# Reading a minibinder's interface with UPF0225 protein G7063_14840

The starting design is a 63-residue minibinder that rests its strands and a short loop against its target, UPF0225 protein G7063_14840.

Target sequence: MPTTCPCGSGSPLGTCCLPILHGERPAATATELMRSRYTAYVRHDAQHVWRTWHPRTRPAELDLDDGPAWSGLTIHGATGGGPDDETGTVTFTATWDGPDGGGRMHETSRFARRAGRWFYVDGDVDEA

Starting binder: QNITKDEAVRILLKRYPNARILRVEIKPDKKDPDGGNVAVVFYLFPGGYLVAYIRERDRALRQ

Binder L22, L44 and Y49 gather around target W96, while the backbone of binder G47 hydrogen-bonds to target Y41, E107 and Y120. Binder Y53 and Q63 meet an acidic target loop carrying E61, D63 and D66.

All structures here are computed, and each mutation's effect is inferred from a modelled interface rather than measured. Each mutant is made from and compared with the template, the best design so far. Mutations are always in the binder.

## The strands and a flanking loop

Q: Binder A60, on strand 4, has no lasting target contact. Is the A60L mutant predicted to bind more strongly?

A: No, predicted binding is comparable, and the template keeps alanine. Leucine finds no steady partner either, so its extra hydrophobic surface probably goes unused.

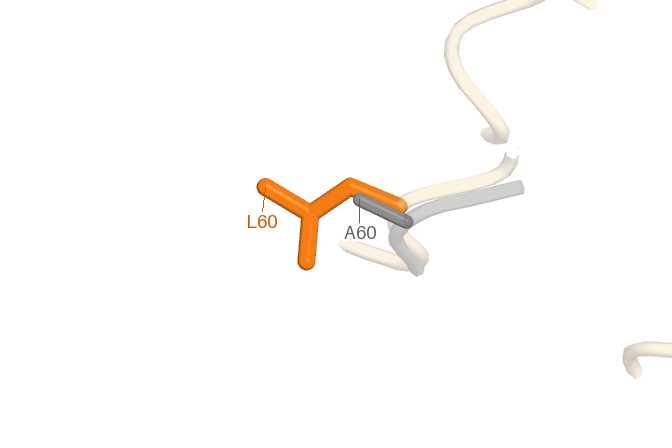
A60L, with no target residue near enough to draw; close-ups show old side chains in gray, new ones in orange and target residues in blue. Dashes in these pictures mark polar contacts in a single prediction; the text counts only contacts that most of the models share.

Q: Binder F42, on strand 2, grazes target D66. True or false: with F42Q, the binder is expected to bind less well than the template.

A: True, predicted binding weakens, so F42 stays. The mutant cannot be placed reliably on the target. Since the ring makes so little contact, it may instead support the binder's own structure.

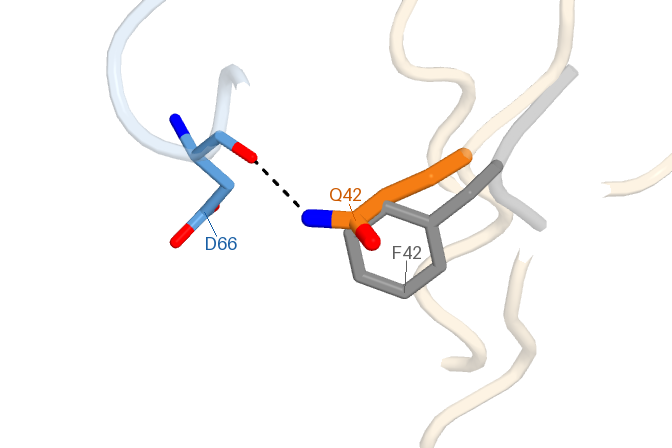
F42Q beside target D66.

Q: Binder F45, on strand 2, rests against target W53. Is F45N a good or bad idea for binding?

A: A bad idea on this template: predicted binding drops, and the mutation is set aside. No dependable arrangement emerges. This template may rely on the contact with target W53, which a small polar amide would replace poorly.

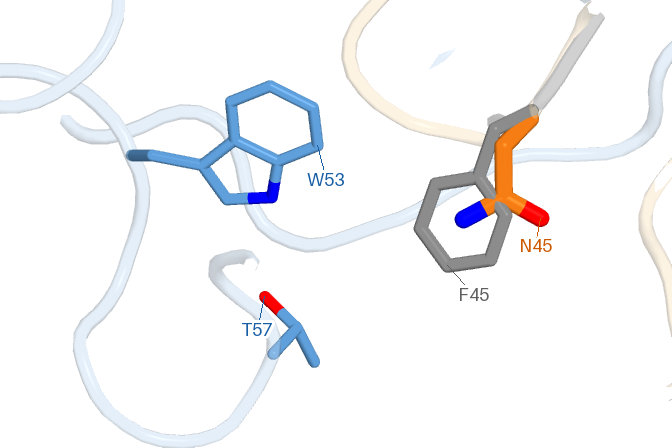
F45N laid onto the template's pose, with target W53 and T57.

Q: Binder Y16, in a loop, brushes target P59 and A60. Would Y16E count as an affinity-maturing mutation?

A: No, it erodes predicted affinity, and Y16 remains. The mutant's placement is uncertain. One possible cause is repulsion between glutamate and the target's nearby acidic loop.

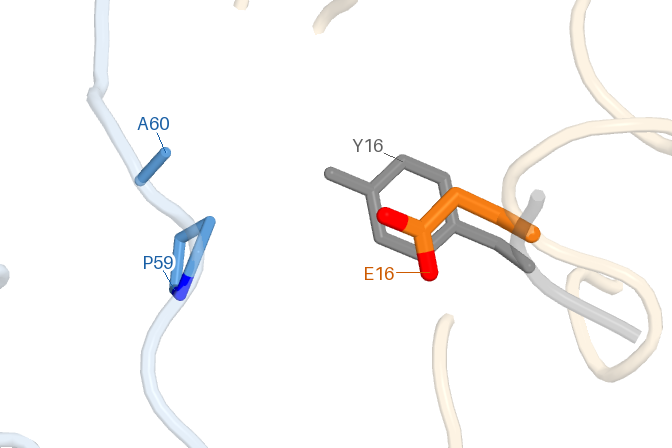
Y16E near target P59 and A60.

Q: How does Y16R, replacing that same tyrosine beside target P59 and A60, affect recognition?

A: Predicted recognition is essentially the same, so the template is unchanged. Arginine keeps both light contacts, suggesting that glutamate's problem is its charge more than the missing ring.

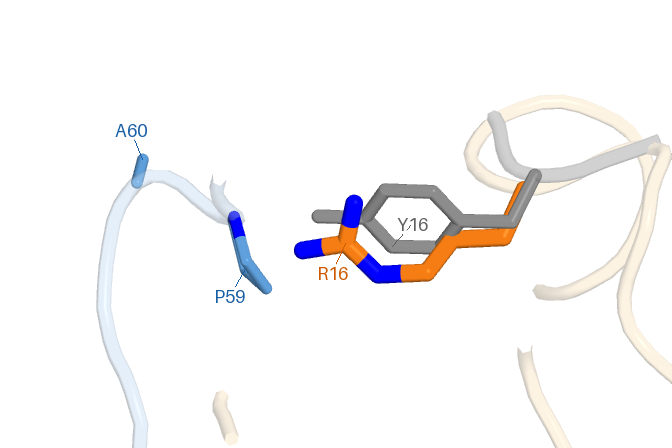
Y16R near target P59 and A60.

## Around the acidic loop and the binder's turn

Q: Binder K27, on strand 1, holds no steady contact with the target. Is K27R predicted to bind more strongly?

A: Yes, modelled binding strengthens, and K27R enters the template. R27 forms a salt bridge with target D66, plausibly because its broad guanidinium group reaches the carboxylate more readily than lysine's amine. Elsewhere, binder R62 gains a salt bridge with target D63, and binder F45 leaves target W53.

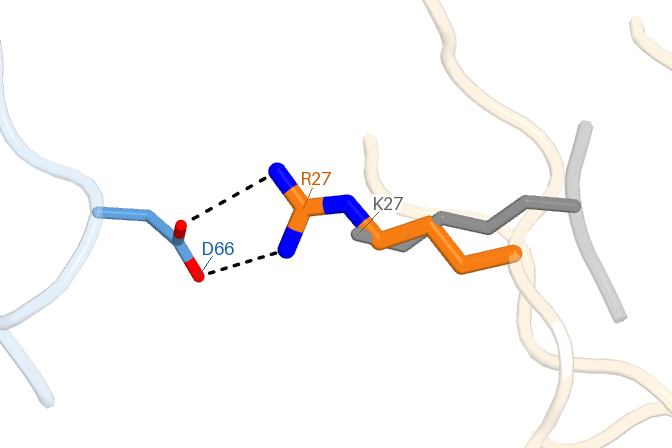
K27R with target D66.

Q: Binder F45 now only skims target M105, E107 and V125. True or false: F45I is expected to weaken binding.

A: False; it is predicted to bind about as well, and F45 stays. Isoleucine restores packing with target W53, binder L50 meets target L62, and the binder's G47 backbone hydrogen-bonds to target R37. These added contacts bring no clear benefit.

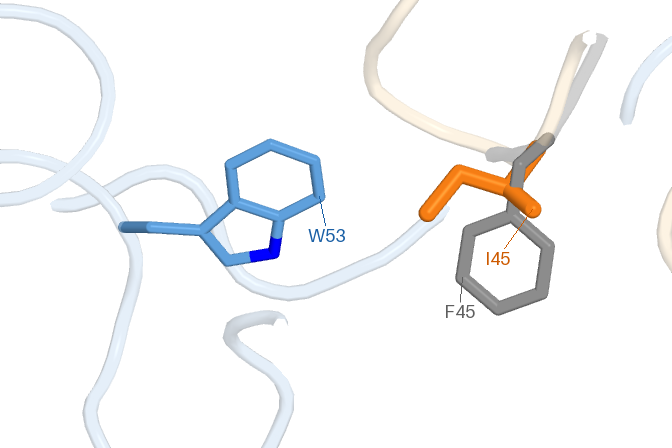
F45I with target W53.

Q: Binder G48, at the start of strand 3, lightly contacts target Y41, M105 and E107. G48M: good idea or bad idea?

A: Bad idea; predicted binding falls sharply, and glycine is kept. The mutant has no convincing bound position. Methionine probably lacks room where the backbone approaches the target so closely, and it may also strain the adjoining turn.

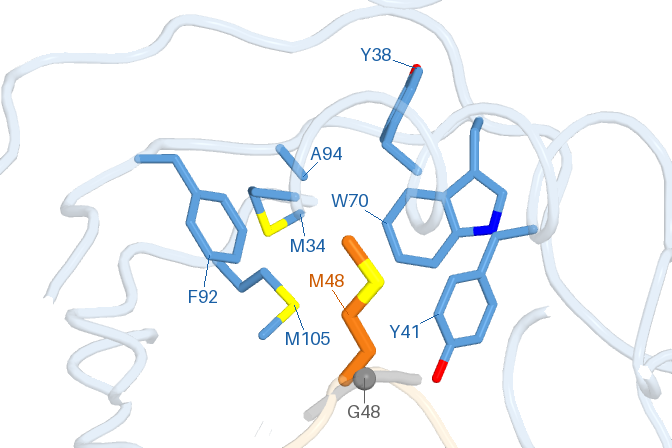
G48M among target residues including Y38, Y41, W70 and M105.

Q: Binder R62, on strand 4, forms a salt bridge with target D63. Would R62N mature affinity?

A: No, predicted affinity stays flat, and R62 remains. N62 lies against target E61, while binder Q63 loses its contacts with target E61 and D63. Gains elsewhere may compensate: binder Y16 hydrogen-bonds to the backbone of target A60, and binder F45 and L50 meet target W53 and L62, respectively.

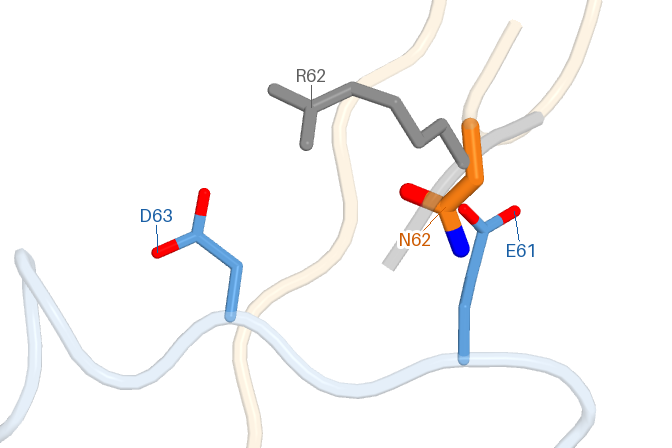
R62N with target E61 and D63.

Q: Binder Y53, on strand 3, lies against target D63 and D66 and hydrogen-bonds to the latter. What does Y53R do to recognition?

A: Predicted recognition suffers, so tyrosine stays. R53 forms salt bridges with both aspartates, and binder F45 and L50 gain packing. However, target D63 loses its salt bridge to binder R62 and its backbone hydrogen bond to binder Q63. The new arginine may be competing for a loop that is already engaged.

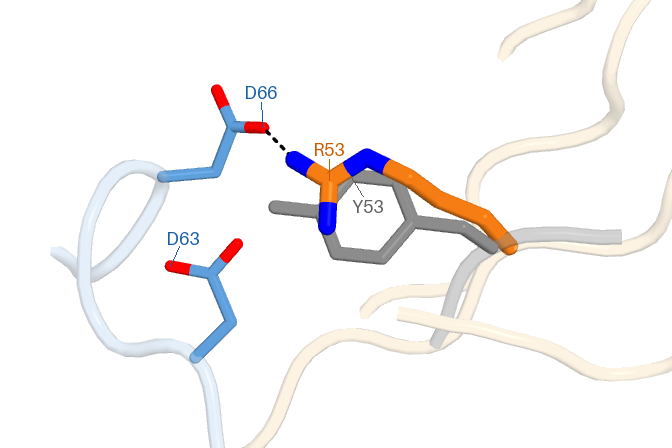
Y53R with target D63 and D66.

## Strand 2 and the hydrophobic patch

Q: Binder L44, on strand 2, sits against target W96 and M105. Is L44I predicted to bind more strongly?

A: Yes, computed binding improves, and L44I joins K27R in the template. Isoleucine touches the same partners, while binder L50 gains packing with target Y41 and binder Q63 loses packing with target E61. Beta-branched side chains suit strands, so isoleucine may steady this one or seat it better.

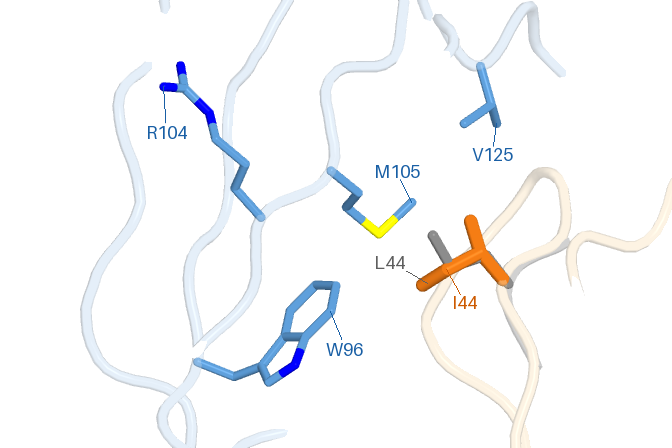
L44I with target W96, R104, M105 and V125.

Q: Binder F45 still makes only glancing contact with target M105, E107 and V125. True or false: on this template, F45N is expected to weaken binding.

A: False; it is now predicted to bind better, and F45N is carried forward. Asparagine keeps the same faint contacts, which do not explain the gain. Unlike in the starting design, the ring being replaced no longer rests on target W53, so it may have become dispensable.

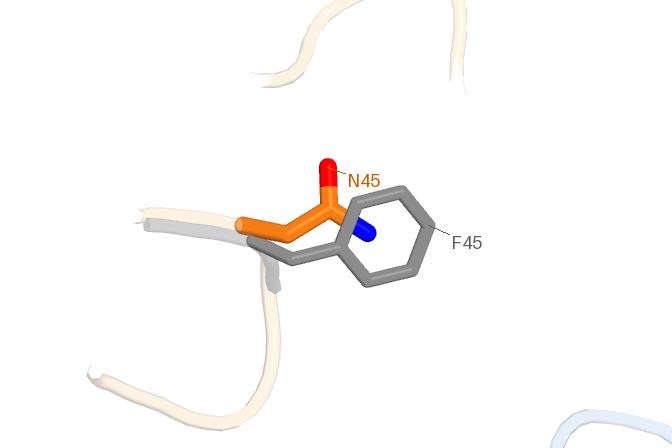
F45N, with no target residue close enough to draw.

Q: Binder F42 now presses against target D66. Is F42H a good or bad idea?

A: Neither, really. Predicted binding holds steady, and F42 is retained. Histidine keeps that contact, while binder L50 and Y53 add packing with target W53 and D66, respectively. A flat ring may be what matters, although the glutamine mutant comes from a different template.

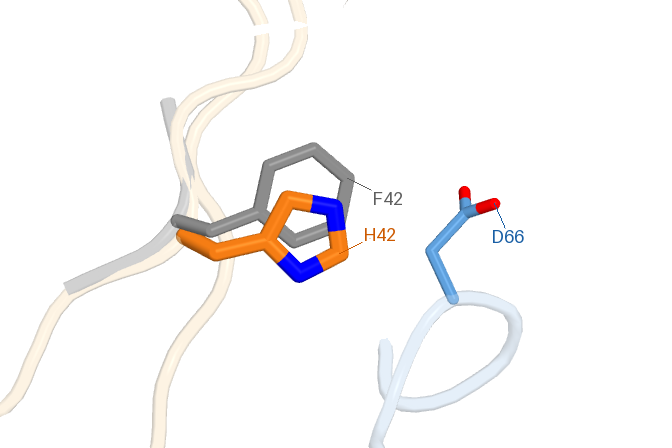
F42H beside target D66.

## The rim and the centre

Q: Binder R20, on strand 1, forms a salt bridge with target E127. Would R20Y be affinity-maturing?

A: No, predicted affinity declines, and arginine stays. Tyrosine gives up the salt bridge and leans on target A128. A bulky, rigid ring may fit poorly beside the target's tail.

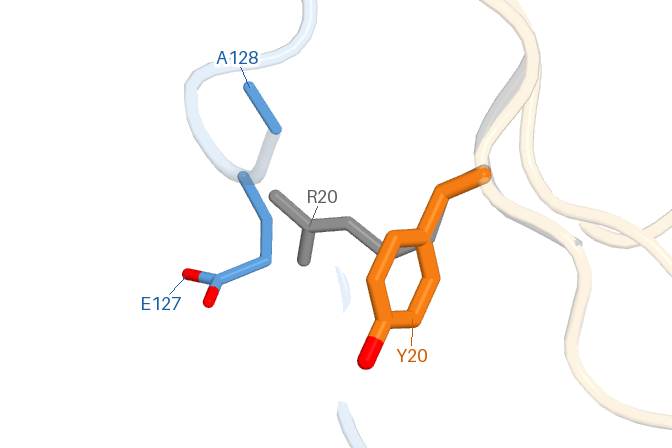
R20Y with target E127 and A128.

Q: Binder I44 nestles against target W96 and M105. How does restoring leucine through I44L affect recognition?

A: Modelled recognition suffers, so I44 remains. Leucine reaches the same two residues, which suggests that isoleucine's advantage lies in its shape. That preference holds with either phenylalanine or asparagine at binder position 45.

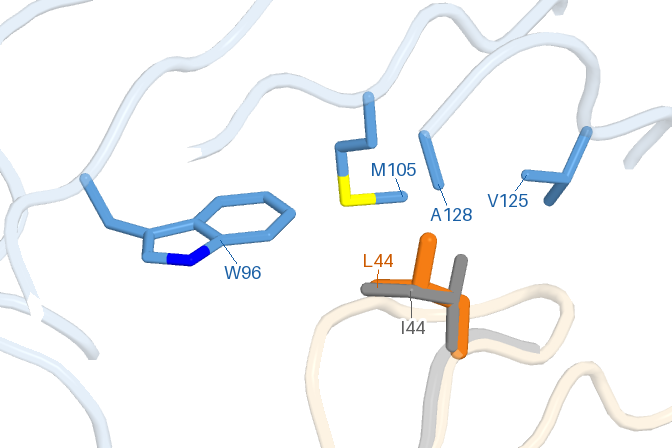
I44L with target W96, M105, V125 and A128.

Q: R20E reverses the charge of the binder arginine paired with target E127. Is this mutant predicted to bind more strongly?

A: No, predicted binding is comparable, and the template keeps R20. Glutamate makes no lasting target contact. The salt bridge therefore seems dispensable, and its loss alone cannot explain the tyrosine result.

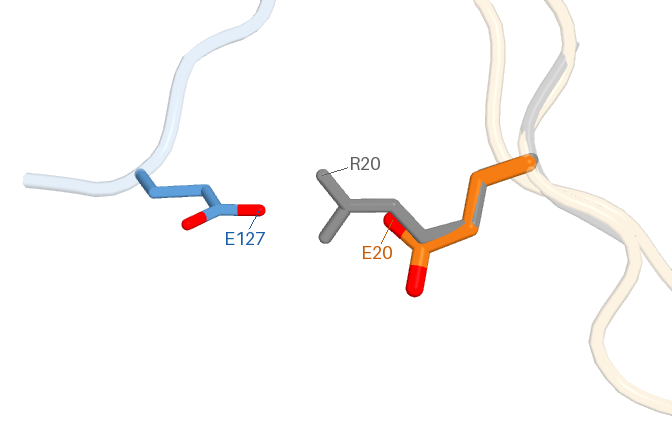
R20E with target E127.

Q: The binder's terminal Q63 rests on target P59 and shares a backbone-to-backbone hydrogen bond with target D63. True or false: Q63K is expected to weaken binding.

A: True, it is predicted to bind less well, and Q63 stays. Lysine only grazes target P59 and A60, and the binder shifts. Binder N18 gains contact with target V125, and binder R20 with target W96 and M105. Meanwhile binder R23, R27 and Y49 lose their respective links to target P99, D66 and W70. Glutamine may help hold the whole interface in register.

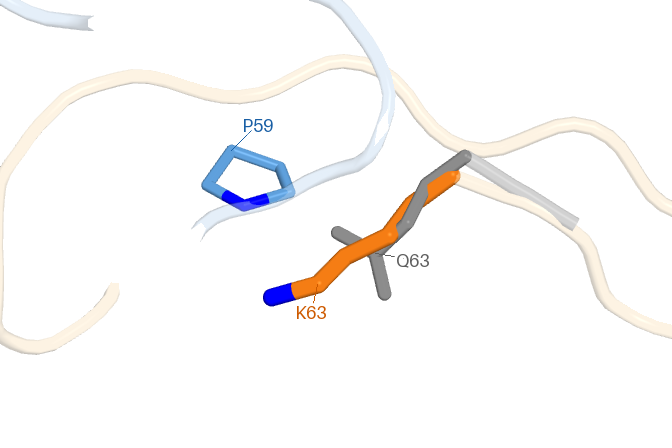
Q63K with target P59, the template laid onto the mutant's pose.

Q: I44S puts serine in place of the binder isoleucine lying against target W96 and M105. Good idea or bad idea?

A: Bad idea; predicted binding drops steeply, and isoleucine is kept. No trustworthy placement is found. Small, polar serine probably cannot cover the hydrophobic surface that both leucine and isoleucine reach.

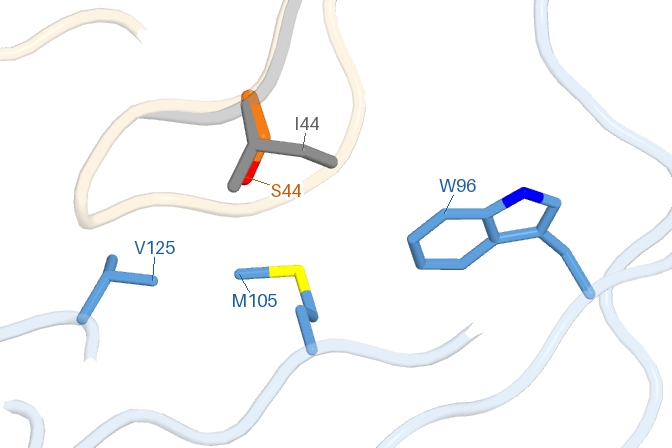
I44S laid onto the template's pose, with target W96, M105 and V125.

## The whole interface

The best design carries K27R, L44I and F45N. It is predicted to bind far better than the starting design, with a confidently modelled interface.

Final binder: QNITKDEAVRILLKRYPNARILRVEIRPDKKDPDGGNVAVVFYINPGGYLVAYIRERDRALRQ

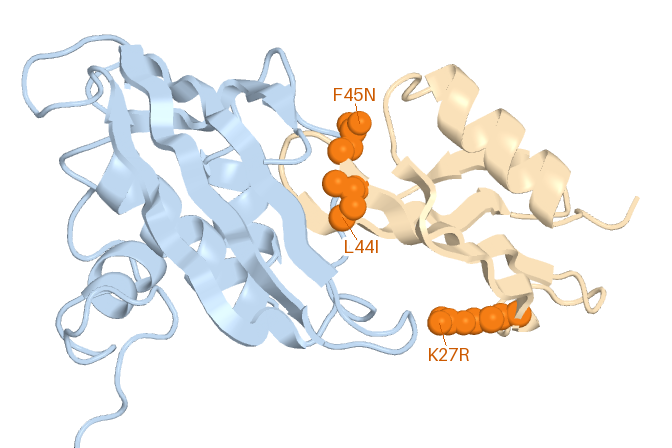
The final complex, with the target pale blue, the binder pale orange and the side chains changed by K27R, L44I and F45N as orange spheres.

The predictions favor hydrophobic cover for target W96 and M105, with isoleucine ahead of leucine at binder position 44. They also favor glycine at binder position 48, beside the G47 backbone that hydrogen-bonds to target Y41, E107 and Y120. Binder Y49 adds packing against target P68, W70 and W96, though no mutant tests it.

Along the target's acidic loop, the favored binder residues are arginine at 27, an aromatic ring at 42, tyrosine at 53 and glutamine at 63. Binder positions 60 and 62 tolerate the substitutions tried, while asparagine at 45 helps in the template carrying R27 and I44 but hurts in the starting design.

In the binder, the predictions argue most strongly against serine at 44 and methionine at 48. They also disfavor glutamate at 16, tyrosine at 20, glutamine at 42, arginine at 53 and lysine at 63. Even beside an acidic loop, positive charge appears to help only where it fits the existing contacts.